User: The target is the hydrogenase maturation protease from Calothrix, and a minibinder is being redesigned against it.
Target sequence: MVKRNNVLVIGYGNDLRSDDGIGQRVANEFKQNSRFRNLTSLAVHQLTPELTQKIVKADLVIFVDACFNWQTSDKSRIQLTLNPDVRVRILEPDNNTPLGGHTANPQSLLTLTQVIYGYCPPALLVTVPGENFQLGEQLSLTGEIGVAIAIAKITQIINQGEWGKY
Starting binder sequence: RRRSSDDGLLRLRRDGNRVRLELDDEFLELISARVLQRVFDALLDNASDSEPILIVDDFDDDDSDDRRQIRRVIRDFRRRARRRRRRRRR

Structure prediction before any mutation:
């Protein structure tokens, strides 16, 4: 009997906009890593209603997205320390959100999943700070480090099996 | 105030002409060698005239296959950083 259930990773963003490709990079790294047998990983440019079919079948959904770097005026007096603030948050459908077909963000997609199927699995959002969102296909150094941290955090979540405790 | 549990896994610091990447063994157990290599490649690409320095807080007496591959990536990075420093004008 295996206690590990199916985990769905959805990394999204525009990978032609430099650090906005962080979510897809994380998803692609999990896609290429065969050590996780109960993991499905999708890299997409944008969230679409079709994803609800995969979401409803998962036991845990993890979204990965770039966010704006909130350390806009951080400074060190002697040396600079760059630690991307990769955060993991619990997401839930919002019964007060308008019931449209809009899927621009993970919460709206979860809400749509619940409306269509009457059920929404546990969900997490991993946000990774980006520094460069101009046209381009390369991640910044901070973005690459953030990808690595996100992978480490997601791996911890999968290994621990504490999905509803977040 | 600074929250600590996630802060100890990986740090990048700039100190004059040196860029220090600090890793610990717990972090290295959570990622693949492929992921680590991408971080190292990015560090070398962004270390123009700076010297990249790798510091590993090592608890490593385990000799698993994954561990050996991580060690190879670290060794190769240090070799590459040394060669890049030798190619810079003085």
């Amino acid at each position: 009997m295996v206690k590990r259930n199916n985990v769905l990773v959805i990394g999204y963003g525009n990978d032609l906009r430099s650090d906005d490709g962080i979510g897809q990079r994380v998803a692609n790294e999990f896609k290429q890593n065969s050590r996780f047998r109960n993991l499905t990983s999708l890299a997409v440019h944008q969230l679409t209603p079709e994803l609800t079919q995969k979401i409803v079948k998962a036991d845990l959904v993890i979204f990965v997205d770039a966010c704006f770097n909130w350390q806009t005026s951080d400074k060190s007096r002697i040396q600079l320390t760059l630690n991307p603030d990769v955060r993991v948050r619990i997401l839930e459908p919002d019964n007060n959100t308008p019931l449209g077909g809009h899927t621009a963000n993970p919460q709206s997609l979860l809400t749509l999943t619940q409306v269509i199927y009457g059920y929404c699995p546990p969900a997490l959002l991993v946000t990774v700070p980006g520094e460069n969102f101009q046209l381009g296909e390369q991640l910044s150094l901070t973005g690459e480090i953030g990808v690595a941290i996100a992978i480490a955090k997601i791996t911890q979540i999968i290994n621990q099996g504490e999905w509803g405790k977040y | 105030r600074r929250r600590s549990s996630d802060d100890g896994l990986l740090r990048l610091r700039r100190d004059g002409n040196r860029v220090r990447l600090e890793l610990d063994d717990e972090f290295l157990e959570l990622i693949s060698a492929r992921v680590l290599q991408r971080v190292f490649d990015a560090l070398l690409d962004n270390a123009s005239d700076s010297e990249p320095i790798l510091i590993v807080d090592d608890f490593d007496d385990d000799d698993s296959d994954d561990r050996r591959q991580i060690r190879r990536v670290i060794r190769d990075f240090r070799r590459r950083a040394r060669r890049r420093r030798r190619r810079r004008r003085r």
Every structure and every effect discussed here is a model's computed estimate, and no experiment has confirmed any of them. The first variant carries R11S + R13M + L30Q. How does it compare with the starting design?

Reply: In the starting design, the binder's R11 and R13 make only light contact with the target's N83 and Q79. L30, on the first helix, lies against the target's A152, T155 and Q156, and its backbone hydrogen-bonds to T155. With all three substitutions, predicted binding is reduced. S11 and M13 have no steady contact, while Q30 keeps the backbone bond but loses Q156. A likely reason is that a polar side chain suits the surface around A152 less well than leucine does, though the other two changes may contribute.

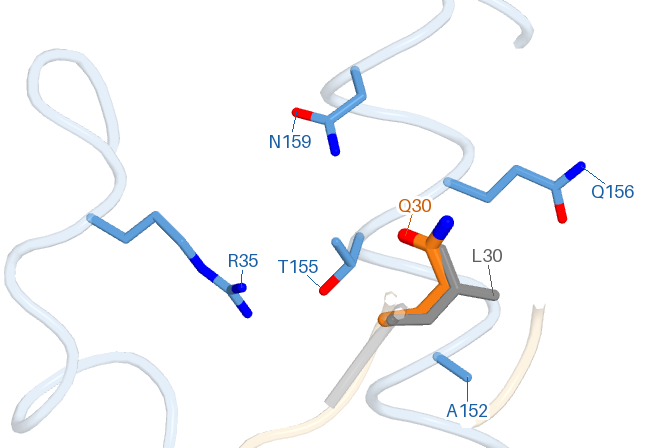
L30Q, with the old side chain in gray, the new one in orange and the target's R35, A152, T155, Q156 and N159 in blue. Dashes in these pictures mark polar contacts in a single prediction; some don't hold up in repeat predictions, and the text doesn't count them.

User: The starting design remains the incumbent, then. What about L10I + L28F?

Reply: L10 sits on the first strand and packs against the target's I145. L28 is on the first helix and has no steady contact with the target. The pair brings a predicted loss. I10 now meets the target's I149 instead of I145, F28 still touches nothing steadily, and the binder's I31 picks up I151. These contacts are traded rather than plainly lost, so they don't explain the result.

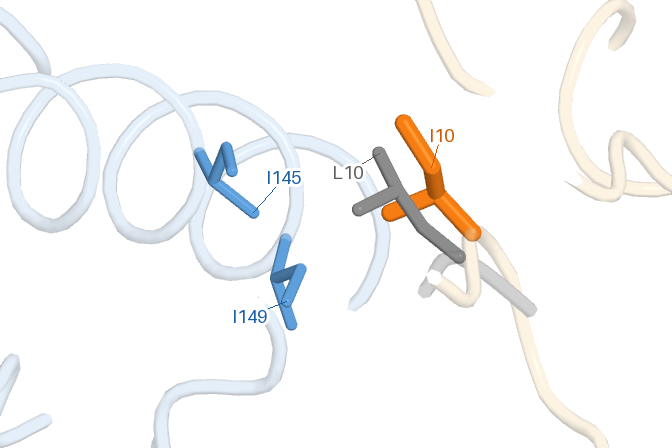
L10I beside the target's I145 and I149.

User: Next, L30F + L43K. One swaps a greasy side chain for a larger one, and the other brings in a charge.

Reply: L30 has the contacts already described. L43, on the second helix, packs against the target's L141. This variant is expected to hurt binding badly. F30 still covers A152, T155 and Q156, but its backbone bond to T155 is gone. K43 stays against L141, where a charged group is probably a poor partner for a greasy one. Nearby, F27 also loses its contacts with A148 and A152. The two substitutions came together, so the blame can't be divided.

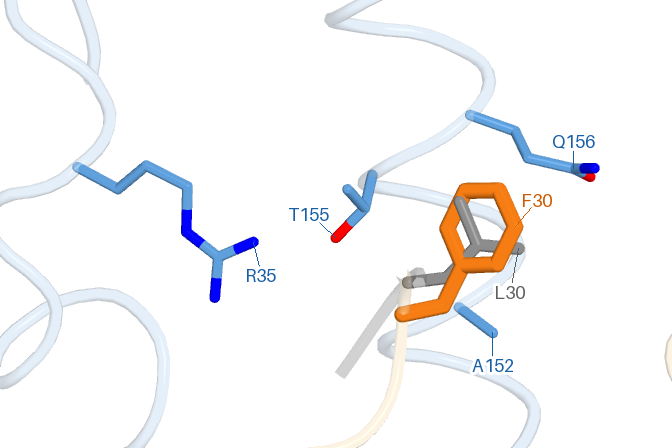
L30F beside the target's R35, A152, T155 and Q156.

User: And F27E + R38E + L43I, still against the starting design?

Reply: F27 packs on the target's A148, I149 and A152. R38 forms a salt bridge with the target's E29, although the target's R25 is also close. L43 rests on L141. Predicted binding is sharply reduced. E27 has no steady contact, and I43 keeps L141. E38 pairs with R25 but now sits near the target's E29 and E144, two like charges. The likely trouble is negative charge placed at a greasy site and beside acidic residues, with no way to say which matters more.

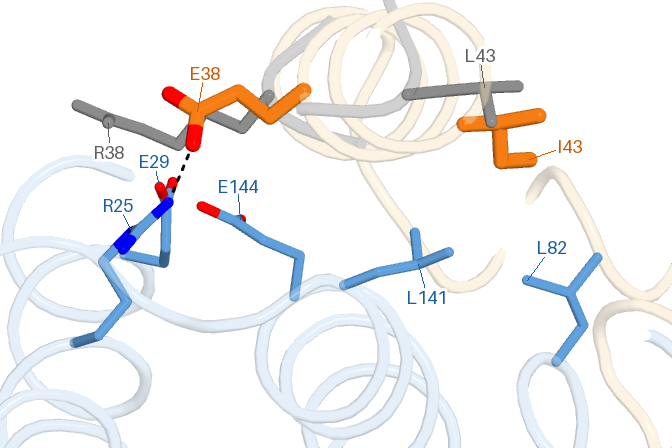
R38E and L43I beside the target's R25, E29, L82, L141 and E144.

User: R14N + E26S + V39W puts a very large side chain on the second helix. What happens?

Reply: All three old residues touch the target only lightly: R14 at Q79 and L82, E26 at Q156, and V39 at L141, E144, I145 and A148. The variant shows a large predicted loss, and the model no longer settles on a trustworthy placement for the binder. There are therefore no new contacts to interpret. Tryptophan may be too bulky for the space V39 occupies, but that is only an inference, and the other two substitutions aren't cleared.

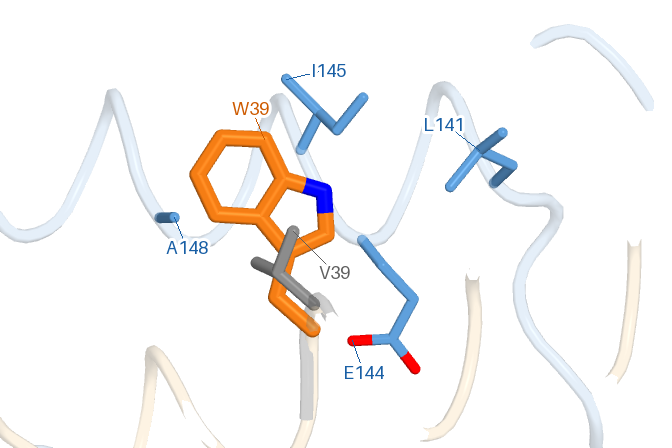
V39W laid onto the earlier design's pose, beside the target's L141, E144, I145 and A148.

User: Now R13K + L21F, again on the starting design.

Reply: R13 brushes the target's Q79, and L21, on the second strand, has no steady contact. Predicted binding is essentially unchanged. Neither K13 nor F21 holds a steady contact, which fits positions that contribute little to the interface.

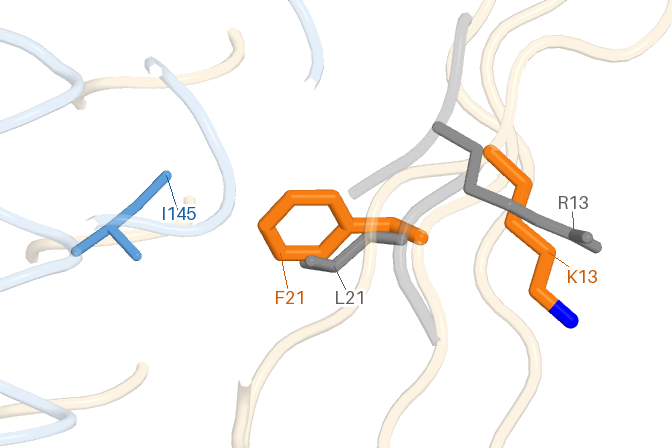
R13K and L21F, with the old binder laid onto the new pose and the target's I145 drawn.

User: Does S32D + V35I + P52L do anything?

Reply: S32 and P52 have no steady contact. V35, on the second helix, packs against the target's E29, A148 and I151. The three together leave predicted binding about where it was. I35 keeps A148 and I151 but drops E29, D32 lightly touches the target's N33 and R35, and L52 touches nothing steadily. Isoleucine is as greasy as valine and only slightly larger, so it probably fills the same place.

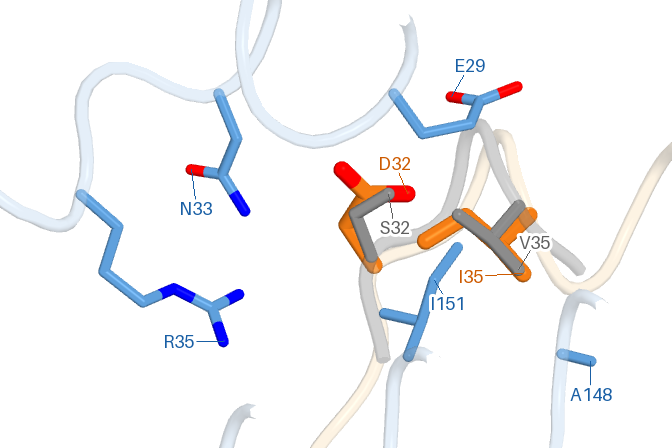
V35I and S32D beside the target's E29, N33, R35, A148 and I151.

User: F27S + I31E changes two neighbouring greasy positions. How does that fare?

Reply: F27 has its contacts with A148, I149 and A152, and I31 packs on A152. The variant is predicted to bind far worse, and the whole binder shifts in the model. S27 ends up lightly touching the target's L82. E31 gains a salt bridge with the target's R35, yet L30 loses both A152 and its backbone bond to T155. One new charge pair apparently doesn't make up for the greasy contact given up, though the pose change blurs the comparison.

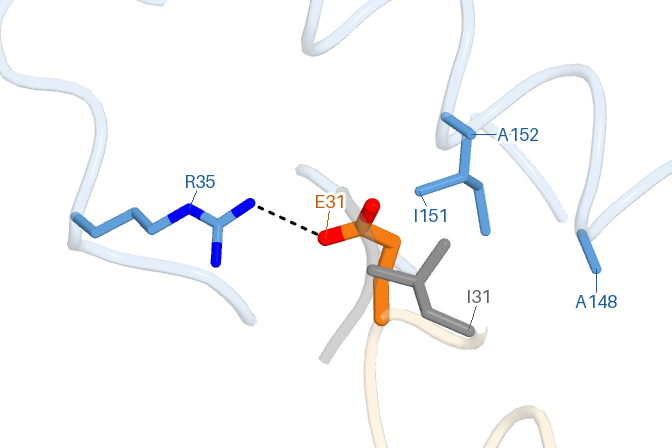
I31E beside the target's R35, A148, I151 and A152.

User: Then R14E + L21R + E29Q, with the starting design still the incumbent?

Reply: Yes. R14 lightly touches Q79 and L82, L21 has no steady contact, and E29 of the binder brushes the target's R35. Predicted binding is reduced. E14 loses its light contacts and Q29 still only brushes R35, while R21 now packs on L82 and L12 adds I78. With contacts gained as well as lost, the model gives no clear reason for the decline.

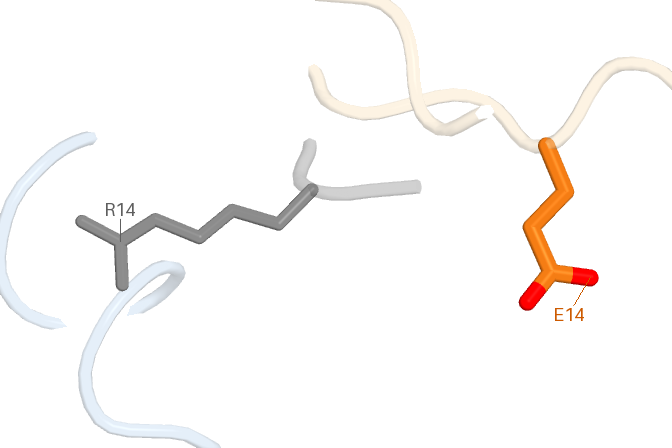
R14E, with the old binder laid onto the new pose and no target residue close enough to be drawn.

User: What about R13I + L30T, which returns to the first helix?

Reply: R13 just touches Q79, while L30 packs on A152, T155 and Q156 and makes its backbone bond to T155. The combination gives a predicted loss. I13 lightly meets the target's L80 and T81. T30 keeps A152 and T155 but loses Q156 and the backbone bond. Threonine is smaller and more polar than leucine, so it probably covers this surface less well.

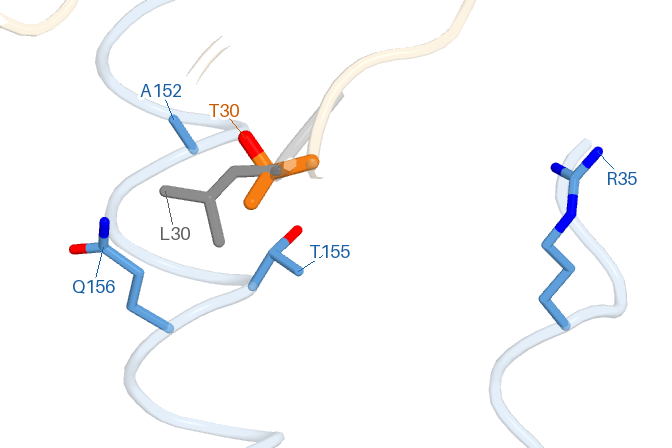
L30T beside the target's R35, A152, T155 and Q156.

User: And F27S + L30P?

Reply: Both old side chains lie on the target's greasy helix surface, F27 at A148, I149 and A152, and L30 at A152, T155 and Q156. This variant is expected to hurt. S27 has no steady contact, and P30 loses Q156 and the backbone bond to T155. The binder's E29 does gain a salt bridge with the target's R35, and I31 moves from A152 to A148 and I151. The likely cost is the greasy surface lost at F27, L30 or both.

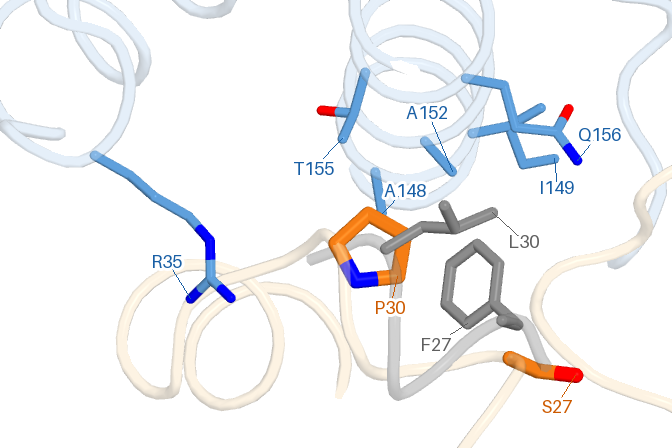
L30P and F27S beside the target's R35, A148, I149, A152, T155 and Q156.

User: D6N + D24S + S50Y touches three loop positions. None of the old residues has a steady contact, correct?

Reply: Correct, and yet predicted binding is improved, so all three substitutions are carried forward. N6 lightly meets the target's P84 and I149, Y50 brushes L141, and S24 remains clear of the target. L12 gains a backbone hydrogen bond to N83, while L30 loses its own to T155. Removing negative charge from the loop may help N6 approach the target, but the gain can't be assigned to any one substitution.

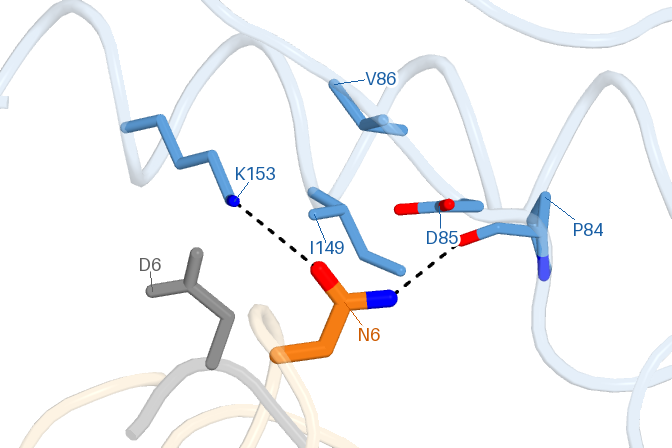
D6N beside the target's P84, D85, V86, I149 and K153.

User: On that new incumbent, how does R3L + E29R do?

Reply: R3 sits in the loop near the start of the binder and has no steady contact. E29 brushes the target's R35. The result is a further predicted gain, and both substitutions join the incumbent. L3 now packs on the target's V88, Q156, I157 and Y166. Next to it, S4 gains backbone hydrogen bonds to K153 and Q156, and its side chain also bonds to Q156. R29 still only brushes R35. A greasy side chain in place of a charged one probably suits V88 and I157, although E29R hasn't been tested separately.

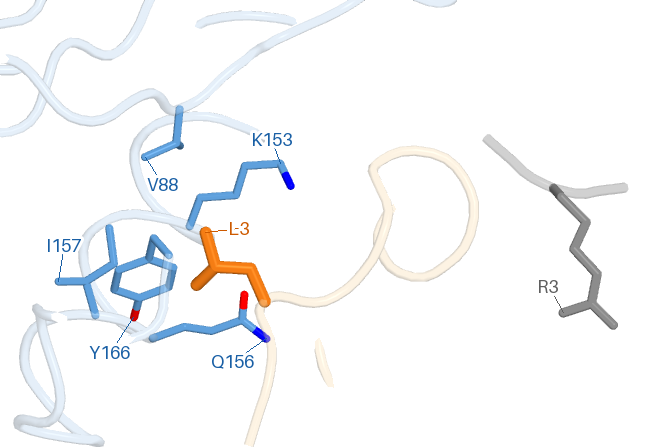
R3L, with the old binder laid onto the new pose, beside the target's V88, K153, Q156, I157 and Y166.

User: Then L3I + L12Y works on that same loop and the first strand.

Reply: L3 has the contacts just described. L12 packs on the target's L82, with a backbone bond to N83. Predicted binding is reduced. I3 turns up against the target's R87 and R89 instead, and all of S4's hydrogen bonds vanish, with S5 making one to K153. Y12 spreads over I78, Q79, L82 and N83, and its side chain bonds to the backbone of Q79. The added contact at Y12 evidently doesn't offset the rest. Losing the loop's contacts is a plausible cause, but not an isolated one.

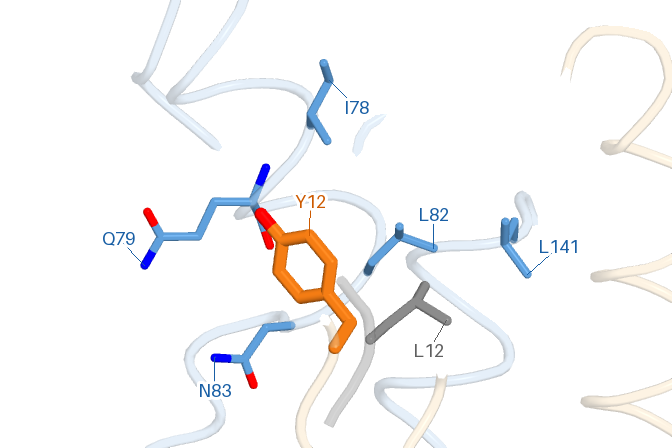
L12Y beside the target's I78, Q79, L82, N83 and L141.

User: E26K + F27G, on the incumbent with R3L in place?

Reply: In this incumbent, E26 hydrogen-bonds to the target's Q156, and F27 packs on A148 and A152. The pair produces a predicted loss. K26 only brushes Q156, and G27 has no steady contact. L3 also loses V88, and S4 loses its bonds to Q156. Glycine has no side chain to cover the alanines, which is probably part of the cost.

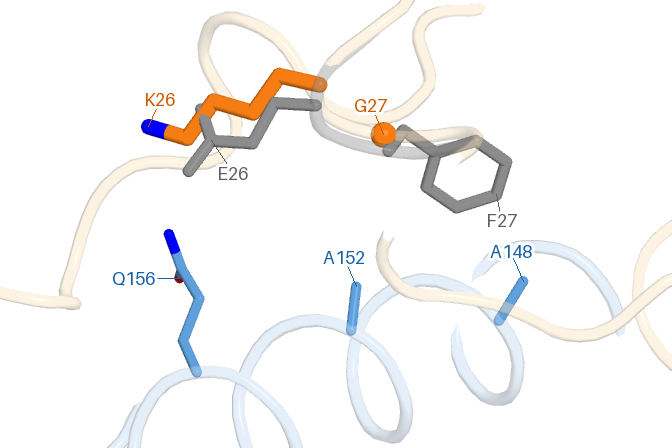
F27G and E26K beside the target's A148, A152 and Q156.

User: What does R11Q + R13L + V35M do?

Reply: R11 brushes N83, R13 has no steady contact, and V35 packs on E29, A148 and I151. Predicted binding is unchanged, near enough. Q11 still brushes N83, L13 now packs on the target's T81, and M35 keeps V35's contacts and adds V147. Meanwhile L30 loses its backbone bond to T155. Methionine is another greasy side chain, so it likely serves at position 35 much as valine does.

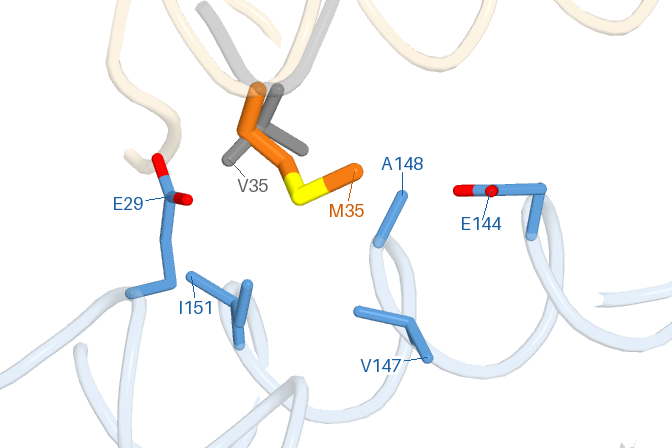
V35M beside the target's E29, E144, V147, A148 and I151.

User: And E26T + F27L, a milder pair at positions seen before?

Reply: E26 starts with its bond to Q156, and F27 with its packing on A148 and A152. Here too the prediction barely moves, and the incumbent stays. T26 only brushes Q156, and L27 touches A148 and A152 lightly. N6 gains V86 and L9 gains K153, while L30's backbone bond to T155 is lost. Leucine keeps position 27 greasy, which may be why little changes.

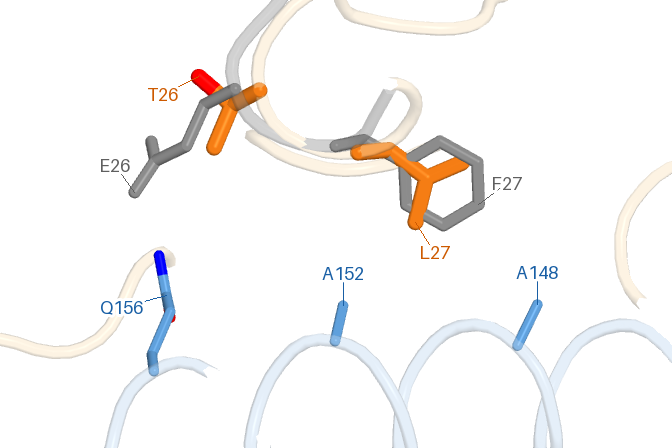
F27L and E26T beside the target's A148, A152 and Q156.

User: How about D7E + R14S + L30N?

Reply: D7 brushes N83, R14 brushes I78 and Q79, and L30 has its usual packing plus the backbone bond to T155. This variant is expected to hurt. E7 and S14 have no steady contact. N30 loses Q156 and the backbone bond, L3 loses V88 and Y166, and S4 loses its bond to K153. Asparagine is polar where the target offers A152, a likely part of the problem, though not separable from the other changes.

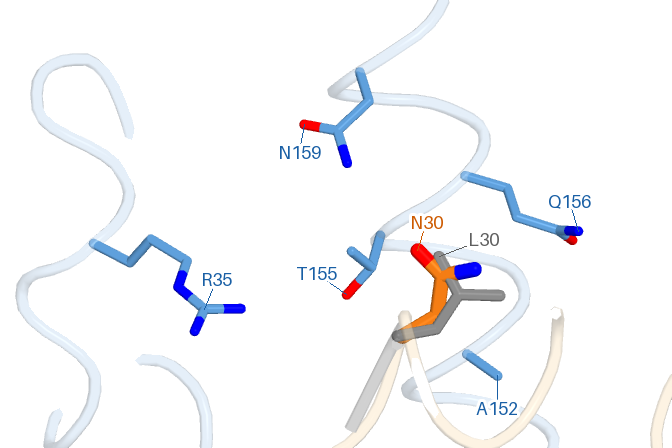
L30N beside the target's R35, A152, T155, Q156 and N159.

User: Which design stands as the best overall?

Reply: The one with D6N + D24S + S50Y + R3L + E29R, which is predicted to bind better than the starting design. In its final model, N6 also hydrogen-bonds to K153 and to the backbone of P84 and V86.
Best design sequence: RRLSSNDGLLRLRRDGNRVRLELSDEFLRLISARVLQRVFDALLDNASDYEPILIVDDFDDDDSDDRRQIRRVIRDFRRRARRRRRRRRR

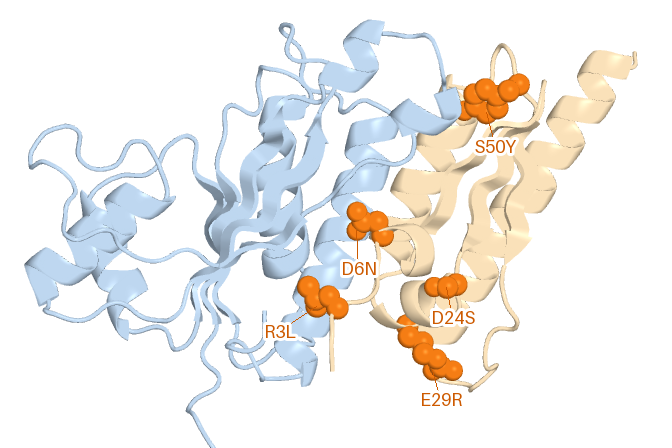
The whole complex, with the target in pale blue, the binder in pale orange and the side chains that differ from the start as orange spheres.

User: So what does this target want from a binder?

Reply: The predictions favor a greasy core laid against the target's helix residues A148, I151 and A152. At position 30, leucine is the side chain to keep: Q, F, T, P and N all came with losses, though always alongside other changes. Position 27 wants a greasy side chain. F and L are predicted to do about equally well, while E, S and G appear only in weaker variants. Position 35 accepts V, I or M. I31 is best left greasy, since the one variant with a glutamate there fell sharply.

The loop near the binder's start favors leucine at position 3, against V88, I157 and Y166, with S4 bonding to K153 and Q156 beside it. Isoleucine at position 3 lost those contacts. Asparagine at position 6 looks useful, but its share of the gain is unproven.

On the second helix, the predictions favor a positive charge at position 38, facing E29, and a greasy side chain at 43, against L141. Even L43I appears only in a much weaker variant, so leucine is the cautious choice there.

What to avoid is charge or polarity in the greasy core, negative charge near E29 and E144, and probably great bulk at position 39. Position 13 seems forgiving, as K and L there changed little. Finally, no single hydrogen bond decides the outcome: L30's backbone bond to T155 was missing from variants predicted to hold steady, and even from one that improved.